Shaping an antibody against mouse ubiquitin-like protein 3

This site on mouse ubiquitin-like protein 3 poses a mixed chemical problem: nonpolar side chains on its strands lie beside loops bearing arginines and exposed backbone. A binder has to cover the greasy surface while giving partners to the polar groups it shields from water. Every structure and binding effect here is predicted by computation, and none is measured.

The target sequence is: MSSHVPADMINLRLILVSGKTKEFLFSPNDSASDIAKHVYDNWPMDWEEEQVSSPNILRLIYQGRFLHGNVTLGALKLPFGKTTVMHLVARETLPEPNSQGQRNREKTGESNCC

The starting antibody Fv is: VH: EVQLVQSGAEVKKPGSSVKVSCKASGYSILYYITHWVRQAPGQGLEWIGEILAIINNTNYNQKFKDRATLTVDKSTSTAYMELSSLRSEDTAVYYCARDIGEESEGSILAIWGQGTLVTVSS VL: DIQMTQSPSSVSASVGDRVTITCKASQGISNDIAWYQQKPGKSPKLLIYAAGTRASGVPSRFSDSGSGTDFTLTISSLQPEDFATYFCQQSYDSTITFGGGTKVEIK

A model of the two together, with the target as the first chain:
């Protein structure tokens, strides 16, 4: 557990396809779309080579699945005061997902990411 | 048109390996979860595992974890399933399937390949 | 792993009959269930997912019900094209499991 993570915030460690990482603090009210926009607007200087053309092509992956843009961190029941790892990827040509939105469900296992 | 086209039937000896291909047409396999499912003759469906190629994330049924390997060649939009140390019990039709749902809908295998018969002679 | 116990293993029925197939999960799976139809020599076809959502092109005579651990697929008026084997599937945990299948046969 990081000692500098506020007890009311969620710390995300974002991993790019390139392997670069950076941590960001978010509230449980922040949606996947909000997070993508925030990271786009505050793009780290050492990520210059990975710069994207707009926030709309950025998607979050958690436990091996894409997050719908409307999903909030609170809906995922992520732990406060701890670091959660997600991938941030650019999806410039992706079709619309078949999902109609978030359902009330809870995963009991973790993805085995290589 | 979105479709999955699998490689042709194979006959294998016990102890060998098989590698089945699954080519995605009409979409890039990189951004979708590809599942592998098998069906022994006259039997039900058995999930082998899944892969999300953009992050090289795999998840295996524990039964197959030591023998199955899932990969994707992103340049050809083709998924592969390799099963090693084959036995007669591995005789089955092997399917690939696309999961186009997101986190909130569970795993939904909406588009299936035509299946690949793998016969392991004892 | 979450076990899906599907029953019956087969049912003989006539066109127009109401057919009911059940799946029981070994633990609660929320709404993370899907149902598939498979005809001989063909790949499975998705019918219903997320506990109540019909896939595109699936007739309204197919419905499901249930929650938690007990789930039911109903064909309200069996048609000739419905003679097939049906499977349930859970995806609540990281390991997908299927029911054993129910073969619907002509009486």
């Amino acid at each position: 557990m990081s000692s500098h993570v506020p007890a009311d915030m969620i710390n995300l460690r974002l991993i790019l396809v390139s392997g670069k990482t950076k941590e960001f603090l978010f509230s449980p009210n922040d949606s996947a779309s909000d997070i993508a926009k925030h990271v786009y607007d505050n793009w780290p200087m050492d990520w210059e080579e990975e710069q994207v053309s707009s926030p709309n092509i950025l998607r979050l992956i958690y436990q091996g699945r894409f997050l719908h843009g409307n999903v909030t961190l609170g809906a995922l029941k992520l732990p406060f005061g701890k670091t959660t790892v997600m991938h941030l990827v650019a999806r410039e040509t992706l079709p619309e997902p078949n999902s109609q939105g978030q359902r009330n469900r809870e995963k009991t296992g973790e993805s085995n990411c290589c | 048109e979105v479709q999955l086209v699998q490689s042709g039937a194979e006959v294998k000896k016990p102890g060998s390996s098989v590698k089945v291909s699954c080519k995605a047409s009409g979409y890039s396999i990189l951004y979708y979860i590809t599942h592998w499912v098998r069906q022994a003759p006259g039997q039900g469906l058995e999930w082998i595992g899944e892969i999300l190629a953009i992050i090289n994330n795999t998840n295996y049924n524990q039964k197959f974890k030591d023998r199955a390997t899932l990969t994707v060649d992103k340049s050809t939009s083709t998924a592969y399933m390799e099963l090693s140390s084959l036995r007669s019990e591995d005789t089955a039709v092997y399917y690939c399937a696309r999961d186009i749902g997101e986190e909130s809908e569970g795993s939904i295998l909406a588009i299936w390949g035509q299946g690949t018969l793998v016969t392991v002679s004892s | 792993d979450i076990q899906m116990t599907q029953s019956p293993s087969s049912v003989s029925a006539s066109v127009g009959d109401r057919v009911t197939i059940t799946c029981k999960a070994s633990q609660g799976i929320s709404n993370d269930i899907a149902w598939y139809q498979q005809k001989p020599g063909k790949s499975p076809k998705l019918l219903i997912y997320a506990a109540g959502t019909r896939a595109s092109g699936v007739p309204s005579r197919f419905s499901d019900s249930g929650s938690g651990t007990d789930f039911t697929l109903t064909i309200s008026s069996l048609q000739p094209e419905d003679f097939a084997t049906y499977f349930c599937q859970q995806s609540y945990d990281s390991t997908i499991t299927f029911g054993g299948g129910t073969k619907v046969e002509i009486k």

The prefixes H: and L: mark the binder's heavy and light chains, and unprefixed residues belong to the target. Numbering is sequential along each chain. Each round modifies the running best, initially the starting design.

Round 1 makes H:E105S in CDR-H3, and computed binding holds about level. The glutamate rests against S99, whereas the shorter serine only grazes E110 in a shifted pose, so the old contact seems to matter little. The change is not kept.

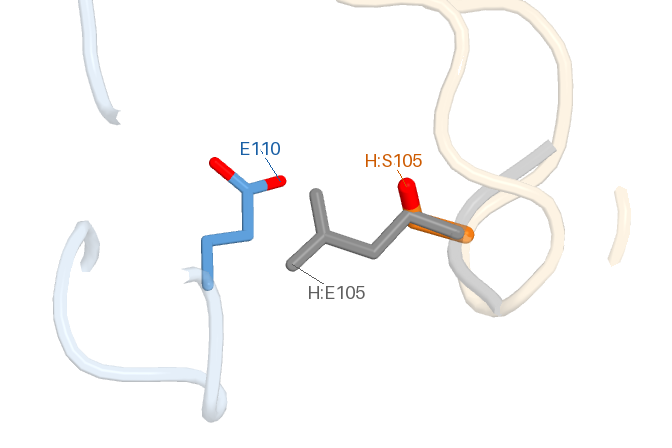
H:E105S is shown near E110, with the old binder overlaid on the new pose, the old side chain gray, the new one orange and the target blue. These views use one predicted model apiece and draw its polar contacts as dashes; only those that persist from model to model count as bonds in the text.

Round 2 tries H:E102S in the same loop and gives a large predicted loss. The glutamate forms a salt bridge with R59 and a hydrogen bond to the H68 backbone. Serine keeps neither, probably because it lacks the charge and reach, and is discarded.

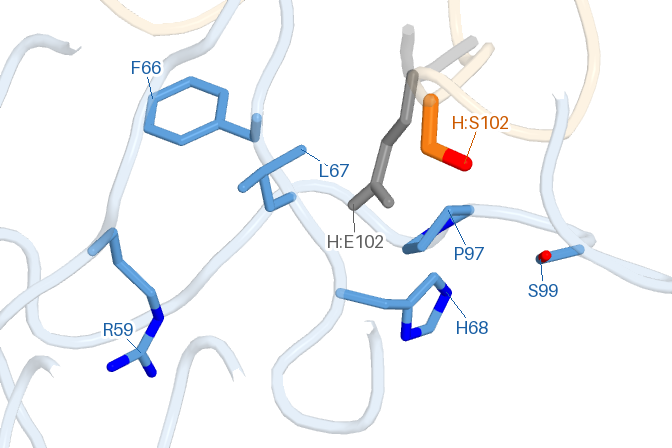
H:E102S is shown with R59, F66, L67 and H68.

In round 3, H:E102P/H:G106S/H:L109F ranks lower and is dropped. Proline trades the glutamate's polar bonds for packing against F66, R91 and P95. H:S106 loses the glycine's backbone hydrogen bond to R65, while position H:109 has no lasting target contact in either form. The loss cannot be assigned to any one change.

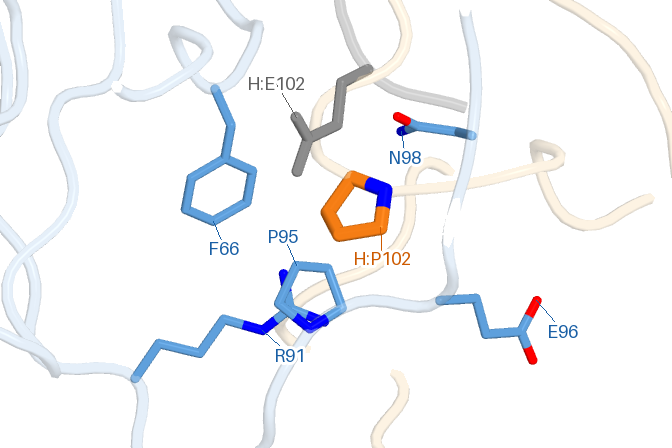
H:E102P appears with F66, R91 and P95, the old binder overlaid on the new pose.

Round 4 tests H:Y31F in CDR-H1, which probably comes out behind in the prediction. Tyrosine hydrogen-bonds to the A90 backbone and lies against R91 and L94. Phenylalanine meets F66, A90 and R91 without that bond, hinting that the hydroxyl is useful. Tyrosine stays.

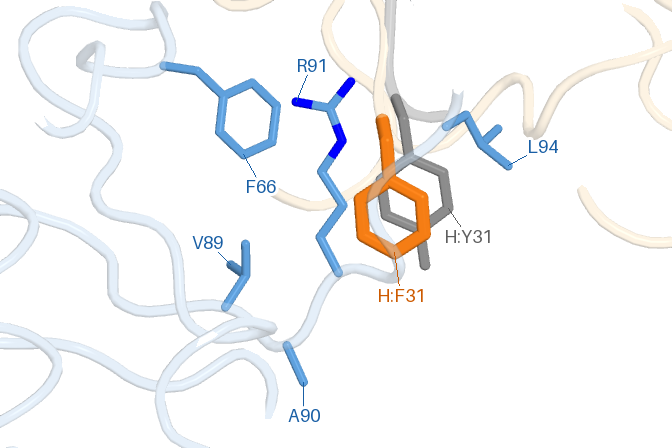
H:Y31F is shown among F66, A90, R91 and L94.

Round 5 combines H:N57W/H:E102P/H:G106S and ranks about the same. In CDR-H2, the asparagine only brushes G64, while tryptophan covers Q63, G64, S111 and C113 and hydrogen-bonds to S111. Proline gives up the R59 salt bridge but pairs its backbone with that of F66, and H:S106 keeps the backbone bond to R65. Gains and losses may cancel, and the starting design remains the running best.

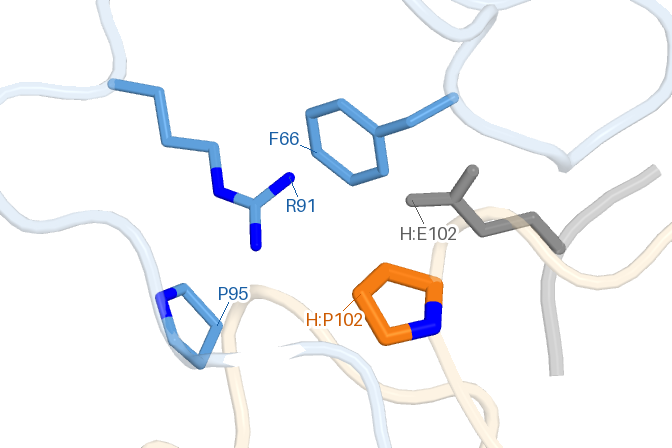
H:E102P sits beside F66, R91 and P95, with the old binder superimposed on the new pose.

Round 6 makes H:N57W alone, and computed binding goes up. In place of asparagine's faint touch, the indole spreads over Q63 and G64 and reaches K107, G109, E110 and S111. A broad ring plausibly suits the backbone left exposed at a glycine. The result also suggests that H:E102P/H:G106S offsets this benefit in round 5. H:N57W is carried forward.

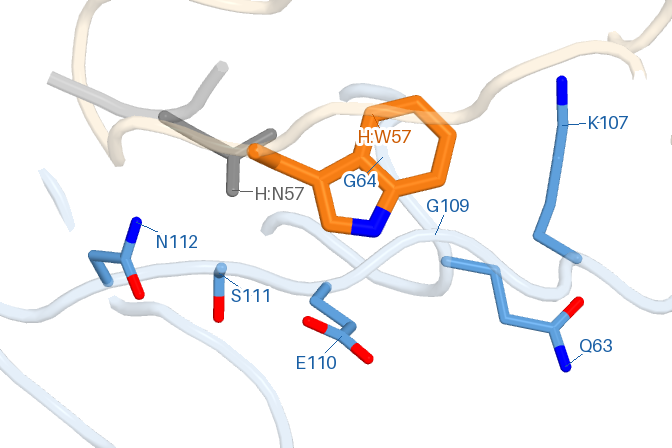
H:N57W is shown with Q63, G64, K107, G109, E110 and S111.

With H:E102F/H:S104K/L:N31Y, round 7 ranks far lower. In the running best, H:E102 now pairs with R91; phenylalanine lies against that arginine but cannot balance its charge. H:S104 bonds to R65 through its backbone, whereas lysine brings a positive charge close to it, and the salt bridge from H:D99 to R65 disappears. L:Y31 gains contact with R103. Poor charge matching is a likely cause, though no change is isolated, and none is kept.

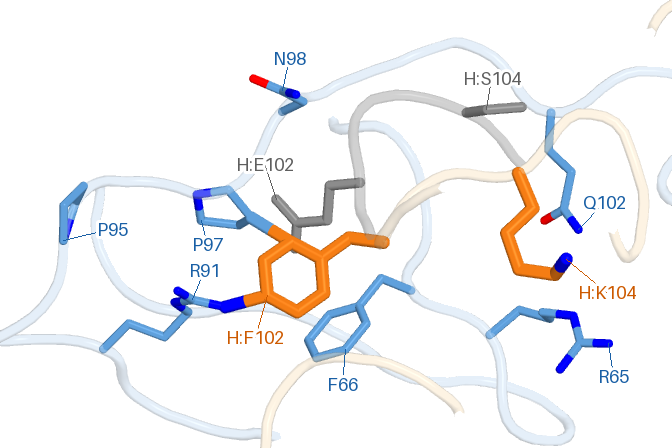
H:E102F/H:S104K is shown with R65, F66, R91 and P97.

Round 8 introduces H:E103L, and computed binding goes down. The glutamate only skims E96 and N98, while leucine settles against R65, L67 and R105 and bonds to the F66 backbone. As the pose shifts, however, H:E102 loses its F66 contact and R91 salt bridge, which may outweigh the new packing. Glutamate stays.

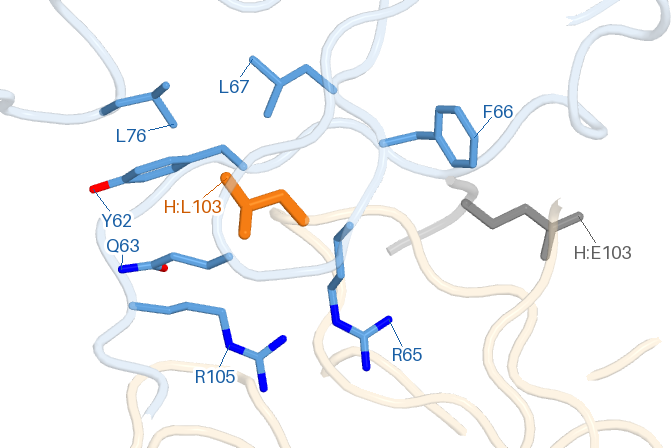
H:E103L appears with R65, F66, L67 and R105, the old binder overlaid on the new pose.

Round 9 applies H:I33N/H:E102P/H:G106S and comes out ahead in the prediction. In CDR-H1, isoleucine hardly engages G64 or R65, whereas asparagine hydrogen-bonds to the G64 backbone. Proline rests on R91 and P95 without the salt bridge, and position H:106 exchanges its bond to R65 for one to R103. This design differs from that of round 5 only by H:I33N, which points to the asparagine as the helpful change in this setting. All three changes enter the running best.

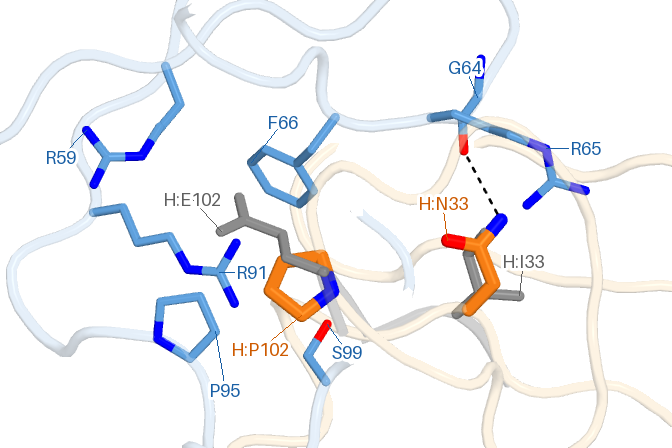
H:I33N/H:E102P is shown with G64, R65, F66, R91 and P95.

In round 10, H:D99I in CDR-H3 brings a slight predicted gain and is kept. Aspartate's salt bridge to R65 gives way to a glancing contact, while H:E103 finds a salt bridge with R91 in the shifted pose. That rearrangement may compensate, but the isoleucine's own contacts do not explain the gain.

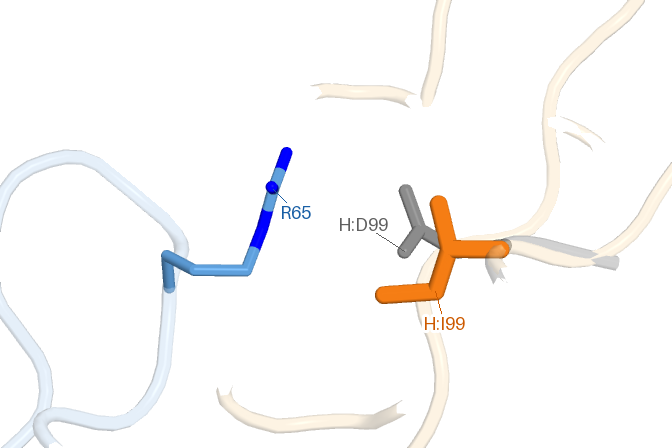
H:D99I is shown beside R65, with the old binder superimposed on the new pose.

Round 11, H:Y27F/H:W57Y/H:S106F, leaves the ranking essentially unchanged. Like tryptophan, H:Y57 covers Q63 and G64, and it adds a hydrogen bond to the G109 backbone. H:F106 leans on R103 where serine grazes R65, and position H:27 still has no steady partner. Another aromatic ring seems acceptable at H:57, but the running best stands.

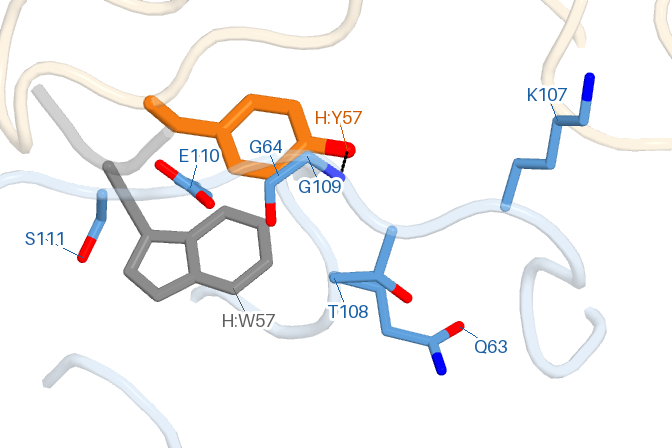
H:W57Y is shown with Q63, G64, T108, G109, E110 and S111.

Round 12 makes H:R98S/H:G101E/H:E103Y, for a predicted loss. Tyrosine keeps the glutamate's contacts with F66, L67 and H68 and adds a hydrogen bond to R59, but forfeits the R91 salt bridge. H:S104 also loses its bond to R65, while the other changed residues make little or no contact. Wider packing may not replace those polar bonds, and the set is dropped.

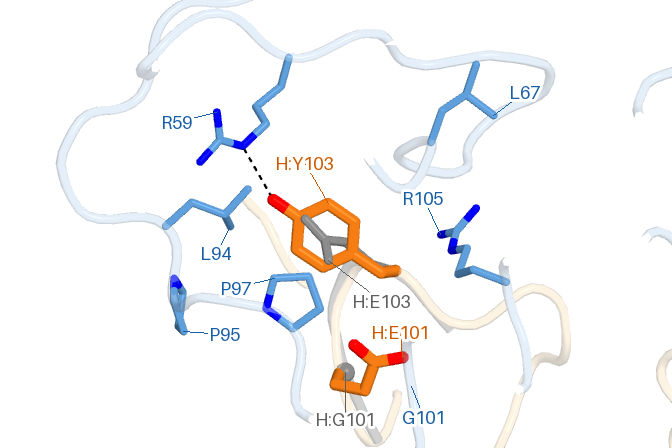
H:G101E/H:E103Y appears with R59, L67, P97 and R105, the old binder overlaid on the new pose.

In round 13, H:I99Y ranks lower. Both side chains scarcely reach R65, so local contacts offer no explanation. The binder adopts a different pose, perhaps because the ring is hard to accommodate. Isoleucine stays.

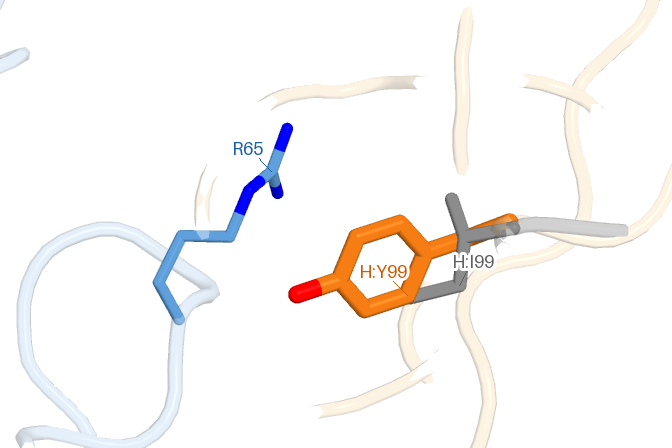
H:I99Y is shown beside R65, with the old binder superimposed on the new pose.

Round 14 tries H:W57H/H:P102E/L:S94G, and the prediction is roughly a tie. Histidine retains G64 but loses Q63. The restored H:E102 forms salt bridges with R59 and R91 where proline now makes only faint contact, yet H:E103 loses its own bridge to R91. Position L:94 has no lasting contact either way. These exchanges may balance, and none is adopted.

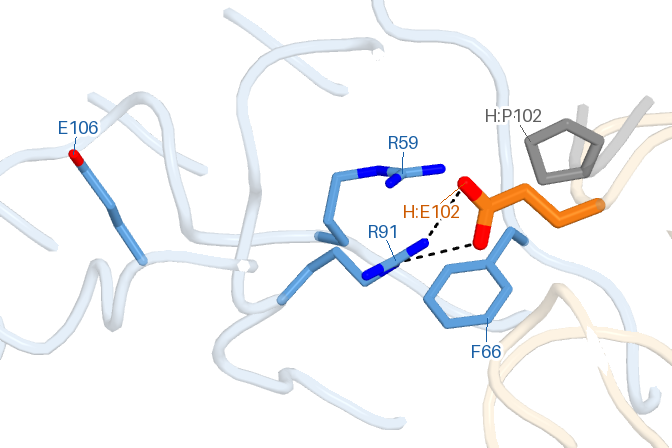
H:P102E is shown with R59, F66, R91 and E106.

In round 15, H:N33L/H:W57N/H:E103Q sends computed binding sharply down. Leucine lies against R65 instead of bonding to the G64 backbone, and H:N57 touches G64 but leaves Q63. Glutamine keeps H68 and bonds to the P97 backbone, but gives up F66, L67 and the R91 salt bridge. Each loss could contribute, and the set is discarded.

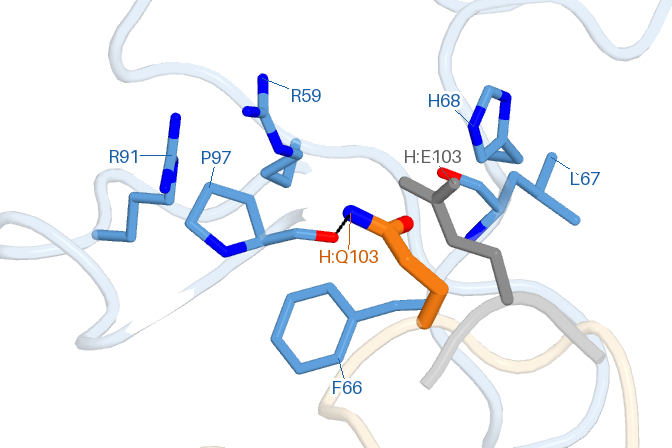
H:E103Q is shown with F66, L67, H68, R91 and P97.

The overall best is the round 10 design, H:I33N/H:N57W/H:D99I/H:E102P/H:G106S. It ranks far higher than the start, and its interface is predicted with confidence.

Its sequence is: VH: EVQLVQSGAEVKKPGSSVKVSCKASGYSILYYNTHWVRQAPGQGLEWIGEILAIINWTNYNQKFKDRATLTVDKSTSTAYMELSSLRSEDTAVYYCARIIGPESESSILAIWGQGTLVTVSS VL: DIQMTQSPSSVSASVGDRVTITCKASQGISNDIAWYQQKPGKSPKLLIYAAGTRASGVPSRFSDSGSGTDFTLTISSLQPEDFATYFCQQSYDSTITFGGGTKVEIK

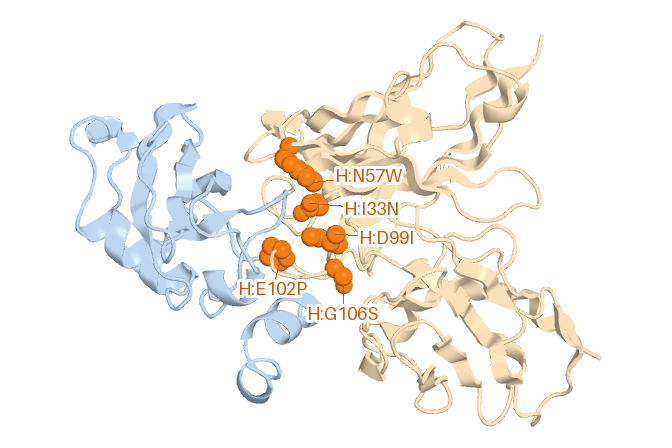
The whole final complex is shown with the target pale blue, the binder pale orange and the side chains that differ from the start as orange spheres.

The predictions favor a binder that grips the loop from Q63 to H68 while covering the neighboring strands. Nonpolar H:L52, H:I54 and H:I55, never varied here, cover I61, H87 and V89. The best-supported preferences are an aromatic ring at H:57 over Q63 and G64, and an asparagine at H:33 bonding to the G64 backbone. Tyrosine is probably preferable at H:31, beside F66, and isoleucine has a slight edge over aspartate at H:99.

The predictions also favor polar partners for the arginines. In the final design, H:E50, H:S107 and the H:S104 backbone hold R65, while H:E103 pairs with R91 and lies along F66, L67 and H68. Designs that replace this glutamate, put lysine beside R65 or place tyrosine at H:99 all rank lower. At H:102, glutamate is accepted, as is proline in suitable company, but serine is strongly disfavored. Extra packing bought at the cost of a CDR-H3 glutamate's salt bridge is usually a poor trade in these predictions.